# Shaping a minibinder against a MerR-type protein

The surface we are looking at is a hydrophobic patch, built from helices and their connecting loops, with arginines at one end and a proline-containing turn at the other. It belongs to an HTH merR-type domain-containing protein from Myxococcaceae. Our binder is a 75-residue helical hairpin that lays its first helix across this patch.

Here is the target: MPTRPAPRRPDAAPLRISELARAAGVGIPTLRFYERRKLLPPPRRTQSGYREYTPGDVTRVRFIRRSQELGFTLREVAAFLAMSDGRIPSPSEVETFAAAKLQAIDARVKDLQRMKRAIQKLLAQGGCPPDTACPVIASLGALPPAASTSRQQPTPRGVPGTSRNG

And here is the starting binder: PHDRERRELAAAMLFHGFYFIIIDDMIDRARRALERSRGGERREELRRELRDLLAERARLEAQYEELQRAYRRLR

Modelled complex:
Amino acid sequence: MPTRPAPRRPDAAPLRISELARAAGVGIPTLRFYERRKLLPPPRRTQSGYREYTPGDVTRVRFIRRSQELGFTLREVAAFLAMSDGRIPSPSEVETFAAAKLQAIDARVKDLQRMKRAIQKLLAQGGCPPDTACPVIASLGALPPAASTSRQQPTPRGVPGTSRNG
Amino acid sequence: PHDRERRELAAAMLFHGFYFIIIDDMIDRARRALERSRGGERREELRRELRDLLAERARLEAQYEELQRAYRRLR
Repeated sequence: MPTRPAPRRPDAAPLRISELARAAGVGIPTLRFYERRKLLPPPRRTQSGYREYTPGDVTRVRFIRRSQELGFTLREVAAFLAMSDGRIPSPSEVETFAAAKLQAIDARVKDLQRMKRAIQKLLAQGGCPPDTACPVIASLGALPPAASTSRQQPTPRGVPGTSRNG
Repeated sequence: PHDRERRELAAAMLFHGFYFIIIDDMIDRARRALERSRGGERREELRRELRDLLAERARLEAQYEELQRAYRRLR
């Protein structure tokens, strides 16, 4: 039956799941997770039963991934994708979303500023906590840095995506 | 009165703005990556990515313009 879904981008061959994963820079388990969460529409299938994806699906996966890197939740991303499909959120939903997003960004900015100030203070004191004698400062006078091995948790310096404040 | 309808359209336009923020970030990143690419298959992939992102942006912009026209009609 010649059902004509709106033509996708005119690109050559459709993609298998491994090709989509590679093109979008994600693992196959991530794609299956997105499908379970209905962030990807159900793919078409070949006559042999294999999943068949389009170049538009590559763009969609890239969008989901980048939105998460920028700090949007999957629920928020789903709302963006639903808008692109013609669903428009209510004014109260948009107001709630905008306020919550600004609060989350502000909280993260404050966290990063505290970390920056803590690192600046550490460097000003020769790399030592303020309540200890500093072996780095003392090493300018000859002490080994062994005293600086007191327990310090690794700093989780995940690269924050962008700290884009609008 | 059209107050509820006006608020609904304004909210929709605002929400489109968040989508534009993400898409424009992706476009900017793709352009910078293209400037640093050495050619070959990676460069062609970046060109395709940028083309697809610009097409998506244009589609969203058309949707936004429809909302904007509807908003103006209520006046």

Every structure and every effect on binding you will meet comes from a prediction model, with no laboratory measurement behind it. A script picks the changes, and each mutant is built on the running best and compared with it.

## The hydrophobic middle

We begin with Y19→L and D25→Y on the binder's first helix, plus A55→Q on its second. The predicted affinity shows a steep decline from the starting design. Beforehand, Y19 rests on the target's F63, F80 and M83, D25 forms a salt bridge with the target's R66, and A55 has no lasting partner. Afterwards, the binder cannot be placed reliably, so we have no new contacts to inspect and cannot single out a culprit. The starting design stays.

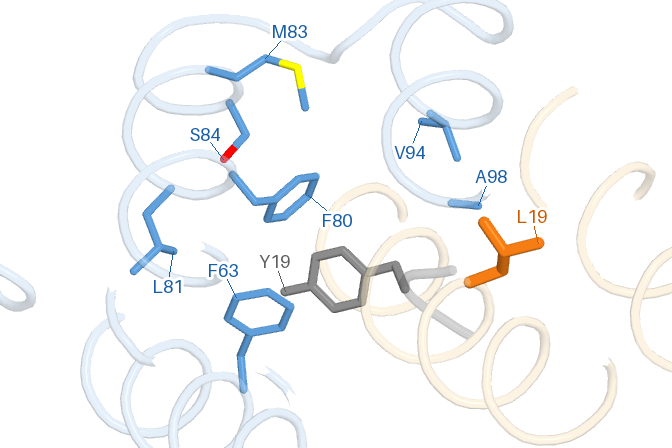
Y19→L near target F63, F80 and M83, with the old side chain gray, the new one orange and the target's residues blue. In every panel, a dashed line is a polar contact in that particular model; only those that persist from model to model count as bonds in the text.

With F15→W and I23→F on the first helix and L67→T on the second, the binder is predicted to hold the target more firmly. W15 sits where the phenylalanine sat, among the target's A79, F80, M83, P89, V94 and F97. F23 keeps the contact with target F63 and also reaches T59, while position 67 stays out of the interface. The larger aromatic side chains plausibly cover the patch more fully, though we cannot divide the credit. All three changes are carried forward.

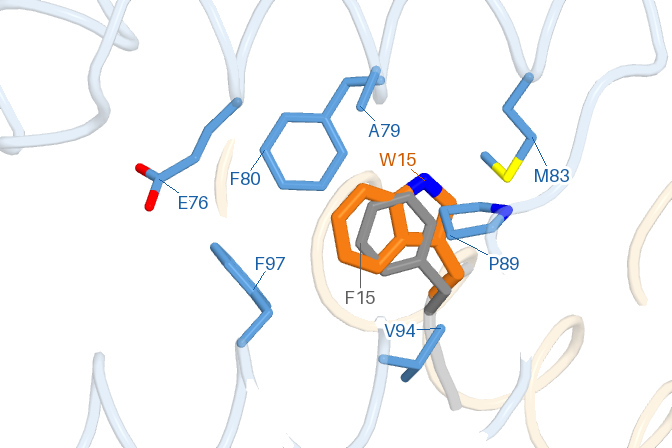
F15→W among target A79, F80, M83, P89, V94 and F97.

The next mutant carries F18→W, on the first helix, and the computed verdict is that it destabilizes binding. F18 lies against the target's F80, F97 and A98. Tryptophan keeps both phenylalanines and adds the target's F72 and K101, but gives up A98. Perhaps the bigger ring cannot settle in the same spot, so its extra reach buys a poorer fit. We keep F18.

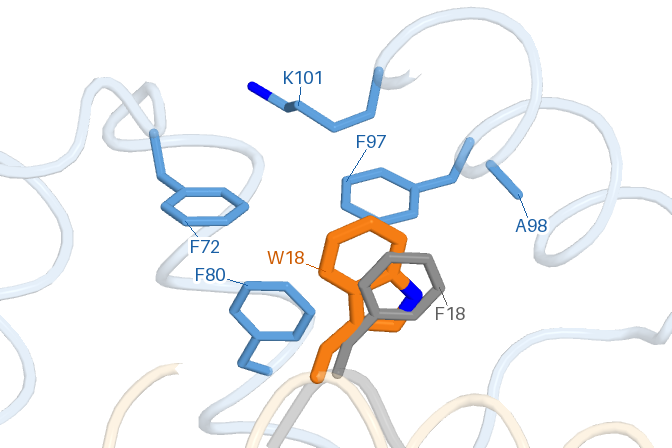
F18→W beside target F72, F80, F97, A98 and K101.

The Y19→I mutant, one residue along, is expected to leave the binder better able to bind. Isoleucine touches the same target residues as tyrosine, F63, F80 and M83, so the contacts alone don't explain the gain. One possibility is that a compact side chain with no hydroxyl to bury suits these greasy neighbours. I19 joins the running best.

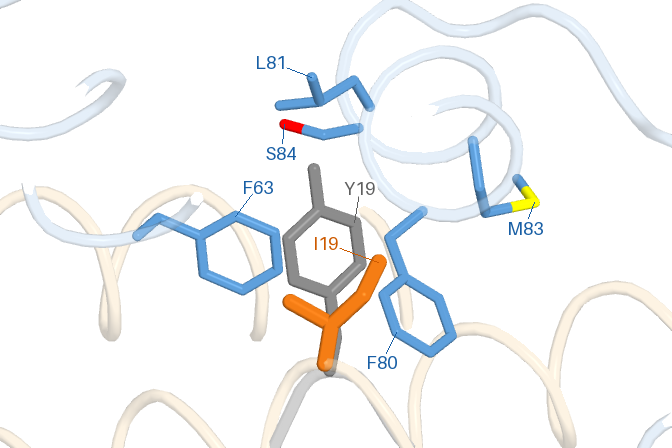
Y19→I facing target F63, F80 and M83.

After F18→V, the predicted affinity is lower. Valine touches the target's F72 and F80 but no longer reaches F97 or A98. Elsewhere, a salt bridge between binder R51 and target D11 disappears. A short, branched side chain probably leaves part of the ring's space empty, and the mutant is set aside.

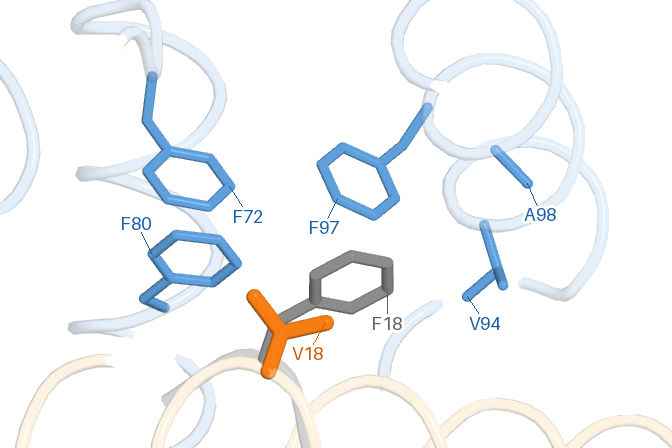
F18→V with target F72, F80, F97 and A98 around it.

## The proline turn and the aromatic cluster

Now take E8→Y, near the start of the first helix. Modelled affinity after this change stands above that of the running best. Glutamate touches only the target's P91, whereas tyrosine lies against both S90 and P91. Aromatic rings often stack well on proline, which is a reasonable explanation here. We carry Y8 forward.

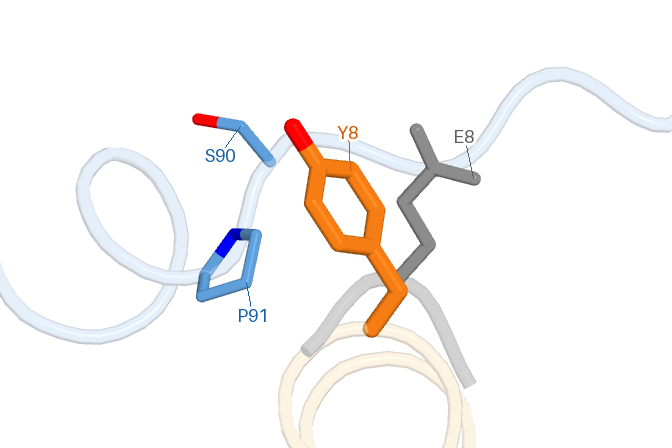
E8→Y next to target S90 and P91.

For F18→I, in the middle of that helix, the prediction is a decline in affinity from the running best. Isoleucine keeps the target's F80 and F97 and picks up F72, but loses A98. Binder D25 also loses a contact it has by now made with target L70. Notice that tryptophan, valine and isoleucine all trade A98 for F72, which suggests that shape matters here beyond hydrophobicity. F18 stays.

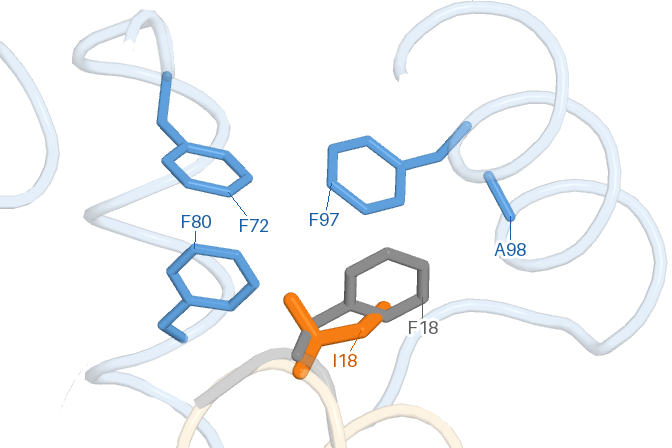
F18→I amid target F72, F80, F97 and A98.

With W15→F, H16→F and F23→I, all on the first helix, the binder is modelled as holding the target less firmly. Positions 15 and 23 are back to their starting residues. In the running best, W15 also reaches the target's I88, and F15 lacks that contact, just as I23 lacks target T59. Position 16 touches target M83 either way, and binder I22 gains target S67. Reduced aromatic coverage is a likely cause, but H16→F may contribute. None of these changes is kept.

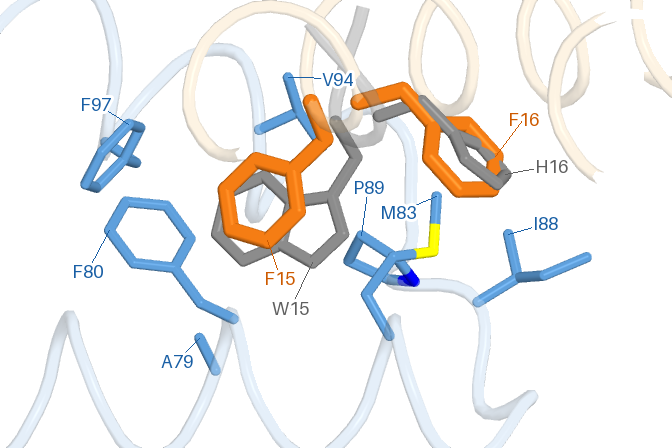
W15→F and H16→F near target F80, M83, I88, P89 and F97.

## Around the target's R66

Our next change is D25→S, farther along the first helix, and the predicted verdict is strongly destabilizing for binding. Aspartate pairs with the target's R66 and leans on L70, while serine holds no consistent contact. The whole binder shifts, and its Y8, I22 and E56 part from the target's S90, L70 and T59, respectively. We can infer that the salt bridge helps hold the helix in register, and D25 remains.

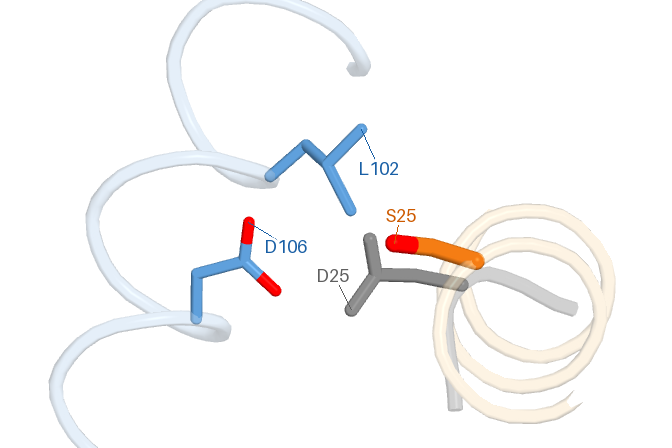
D25→S, with the old binder laid onto the new pose and target L102 and D106 drawn.

The R29→E mutant, one helical turn farther on, is predicted to leave the binder less able to bind. R29 lies against the target's R66 despite their like charges, and glutamate replaces that arrangement with a salt bridge. Charge alone would suggest a gain, so it doesn't explain the result. The lost arginine packing may matter, as may the separation of binder E56 from target T59. We stay with R29.

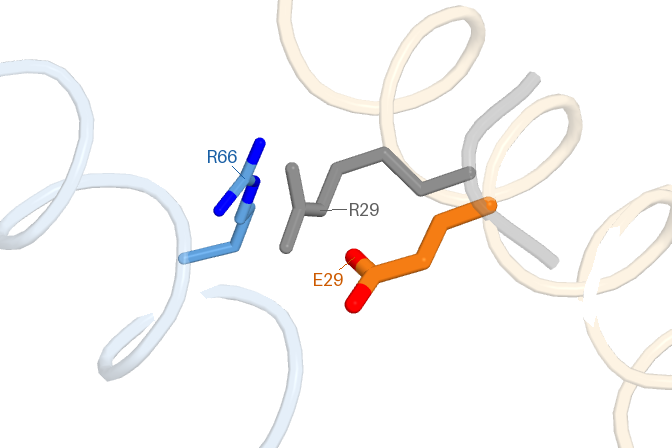
R29→E opposite target R66.

## The helix over F63 and F80

After W15→M, H16→L and I22→P, the computed affinity is far lower. In the running best, W15 fills the broad site around target F80 and F97, H16 touches target M83, and I22 nestles among target F63, L70, F72 and F80. The mutant has no trustworthy placement, so its contacts are unknown. Losing a large ring and putting proline inside a helix could each do harm, and this mutant cannot separate them. It is dropped.

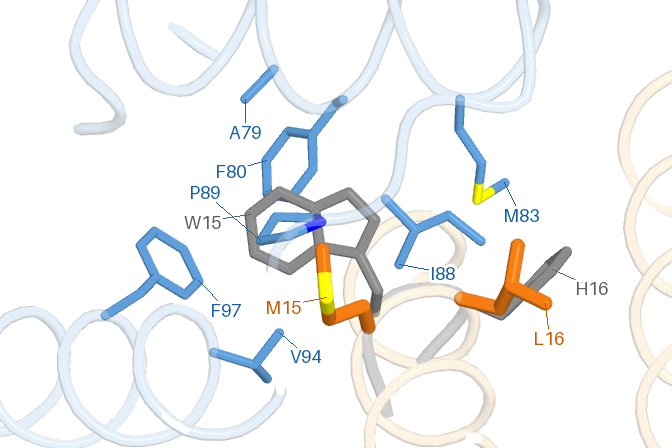
W15→M and H16→L, with the mutant laid onto the earlier design's pose, near target F80, M83, I88 and F97.

Predicted affinity after I22→P alone stands far below that of the running best. Proline keeps the target's F63 and L70 and adds S67, but loses F72 and F80, and binder F23 comes away from target T59. Proline lacks the backbone hydrogen that a helix uses for bonding, so distortion probably compounds the lost packing. This change is enough for a large loss, though that doesn't clear its companions in the previous mutant. We retain I22.

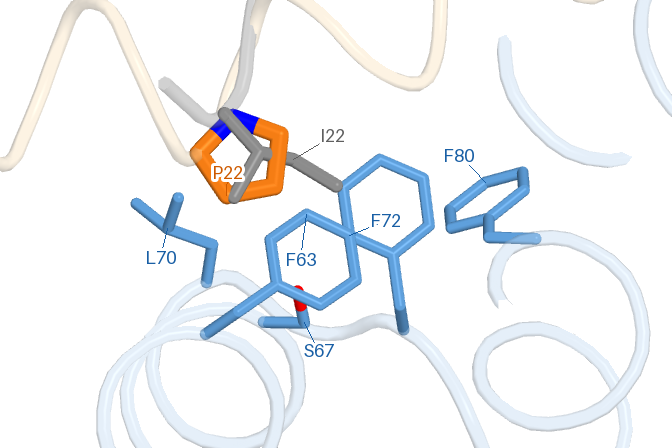
I22→P among target F63, S67, L70, F72 and F80.

## The second helix and its neighbours

On the second helix, D52→T brings a predicted decline in affinity from the running best. Aspartate only grazes the target's T59 and R62, and threonine grazes T59 alone. Binder E56 also loses its contact with T59. A negative charge near the target's arginine may help even without close packing, and threonine's branching may suit the helix poorly. D52 stays.

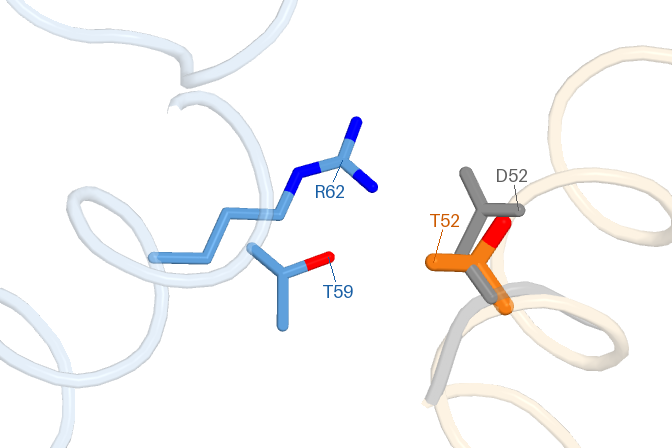
D52→T near target T59 and R62.

With E49→A, a turn earlier on that helix, the binder is expected to hold the target much less firmly. Glutamate lies along the target's R62, which alanine scarcely reaches. That is a small difference in contacts for so large an effect. Attraction between opposite charges may be part of it, although no salt bridge is modelled here. We keep E49.

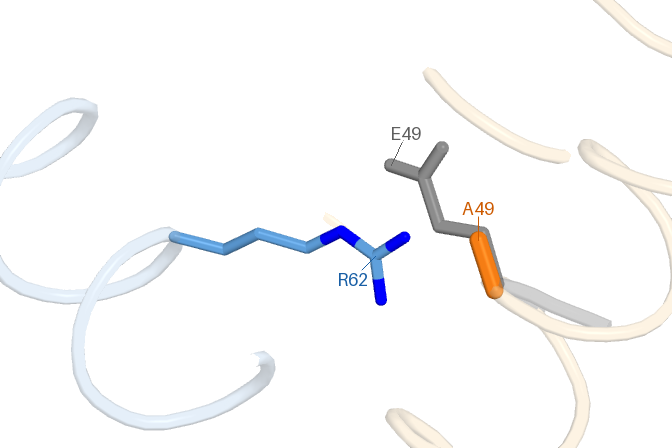
E49→A across from target R62.

This mutant combines W15→F and F23→I on the first helix with R42→G on the second, and the model's verdict is that it destabilizes binding. Again, position 15 loses the target's I88 and position 23 loses T59. Position 42 has no regular target partner before or after, though glycine could loosen its helix. Both mutants that undo W15 and F23 fare worse, which supports that pair without isolating either residue. The running best is unchanged.

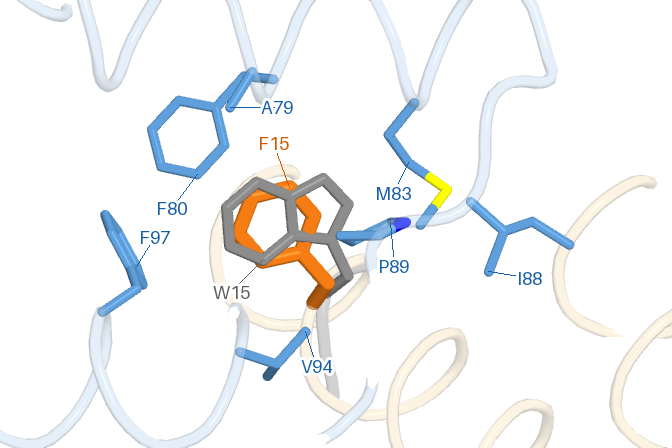
W15→F surrounded by target F80, M83, I88, P89, V94 and F97.

The mutant with F18→Y on the first helix and R51→M and E56→Y on the second is predicted to leave the binder far less able to bind. Y18 keeps the target's F80 but loses F97 and A98. M51 gives up the salt bridge to target D11, while Y56 touches target T59 as glutamate did. Binder D25 also slips off target L70. A hydroxyl in a greasy site and a missing charge pair are both plausible causes, but we can't apportion the loss. We take none of the three.

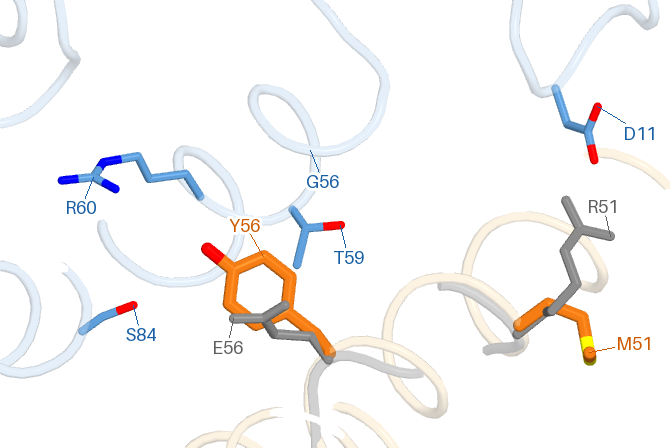
E56→Y and R51→M, with target D11, T59 and R60 among the residues drawn.

## The rim at I88 and V94

After A12→M, early in the first helix, the modelled affinity is lower. Both side chains touch the target's I88, so the longer one finds no new partner, and binder Y8 loses target S90. The added bulk may nudge this end of the helix away from the loop. Alanine stays.

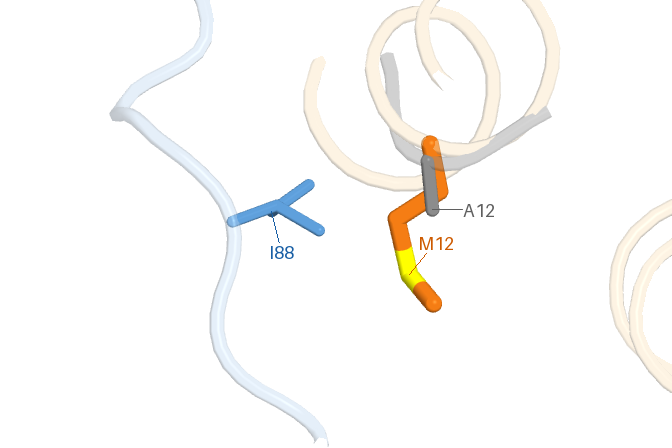
A12→M beside target I88.

Computed affinity after L14→Y, also on the first helix, stands below that of the running best. Leucine sits against the target's V94, which tyrosine merely brushes. Elsewhere, binder W15 gains target E93, and binder R59 forms hydrogen bonds with target S84, including its backbone. Those additions apparently fail to make up for the poorer fit at V94, and L14 is retained.

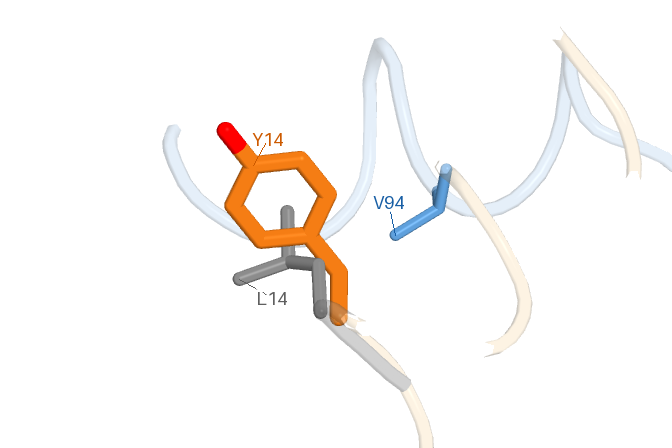
L14→Y beside target V94.

## The whole interface

The overall best is the design we reach on adding E8→Y, which also carries F15→W, Y19→I, I23→F and L67→T. It is predicted to bind far better than the start, and its interface is modelled with confidence.

Here is its sequence: PHDRERRYLAAAMLWHGFIFIIFDDMIDRARRALERSRGGERREELRRELRDLLAERARLEAQYEETQRAYRRLR

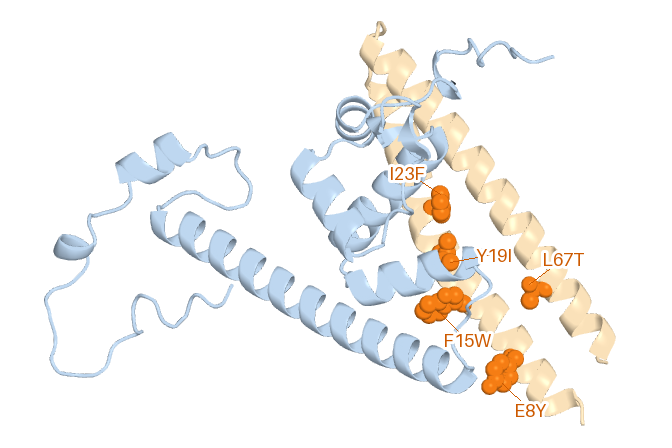
The final complex, with the target pale blue, the binder pale orange and the side chains that differ from the start as orange spheres.

So what does this target want? The predictions favor a continuous hydrophobic face on the binder's first helix, laid across the target's F63, F80, M83 and F97. They favor tryptophan at binder position 15 and phenylalanine at 23, though these are only ever tested together. Position 18 prefers phenylalanine to tryptophan, valine or isoleucine, position 19 prefers isoleucine to tyrosine, and isoleucine serves well at 22. At the rim, they favor tyrosine at 8 against the target's S90 and P91, a small alanine at 12 and leucine at 14.

Around that core, they favor acidic binder residues facing the target's arginines: D25 at R66, and E49 and D52 near R62. What they disfavor is removing those acids, putting proline in the binding helix, or adding bulk at 12 and 14. And as R29→E shows, a new salt bridge is no guarantee of better predicted binding, so judge each change by what happens across the whole interface.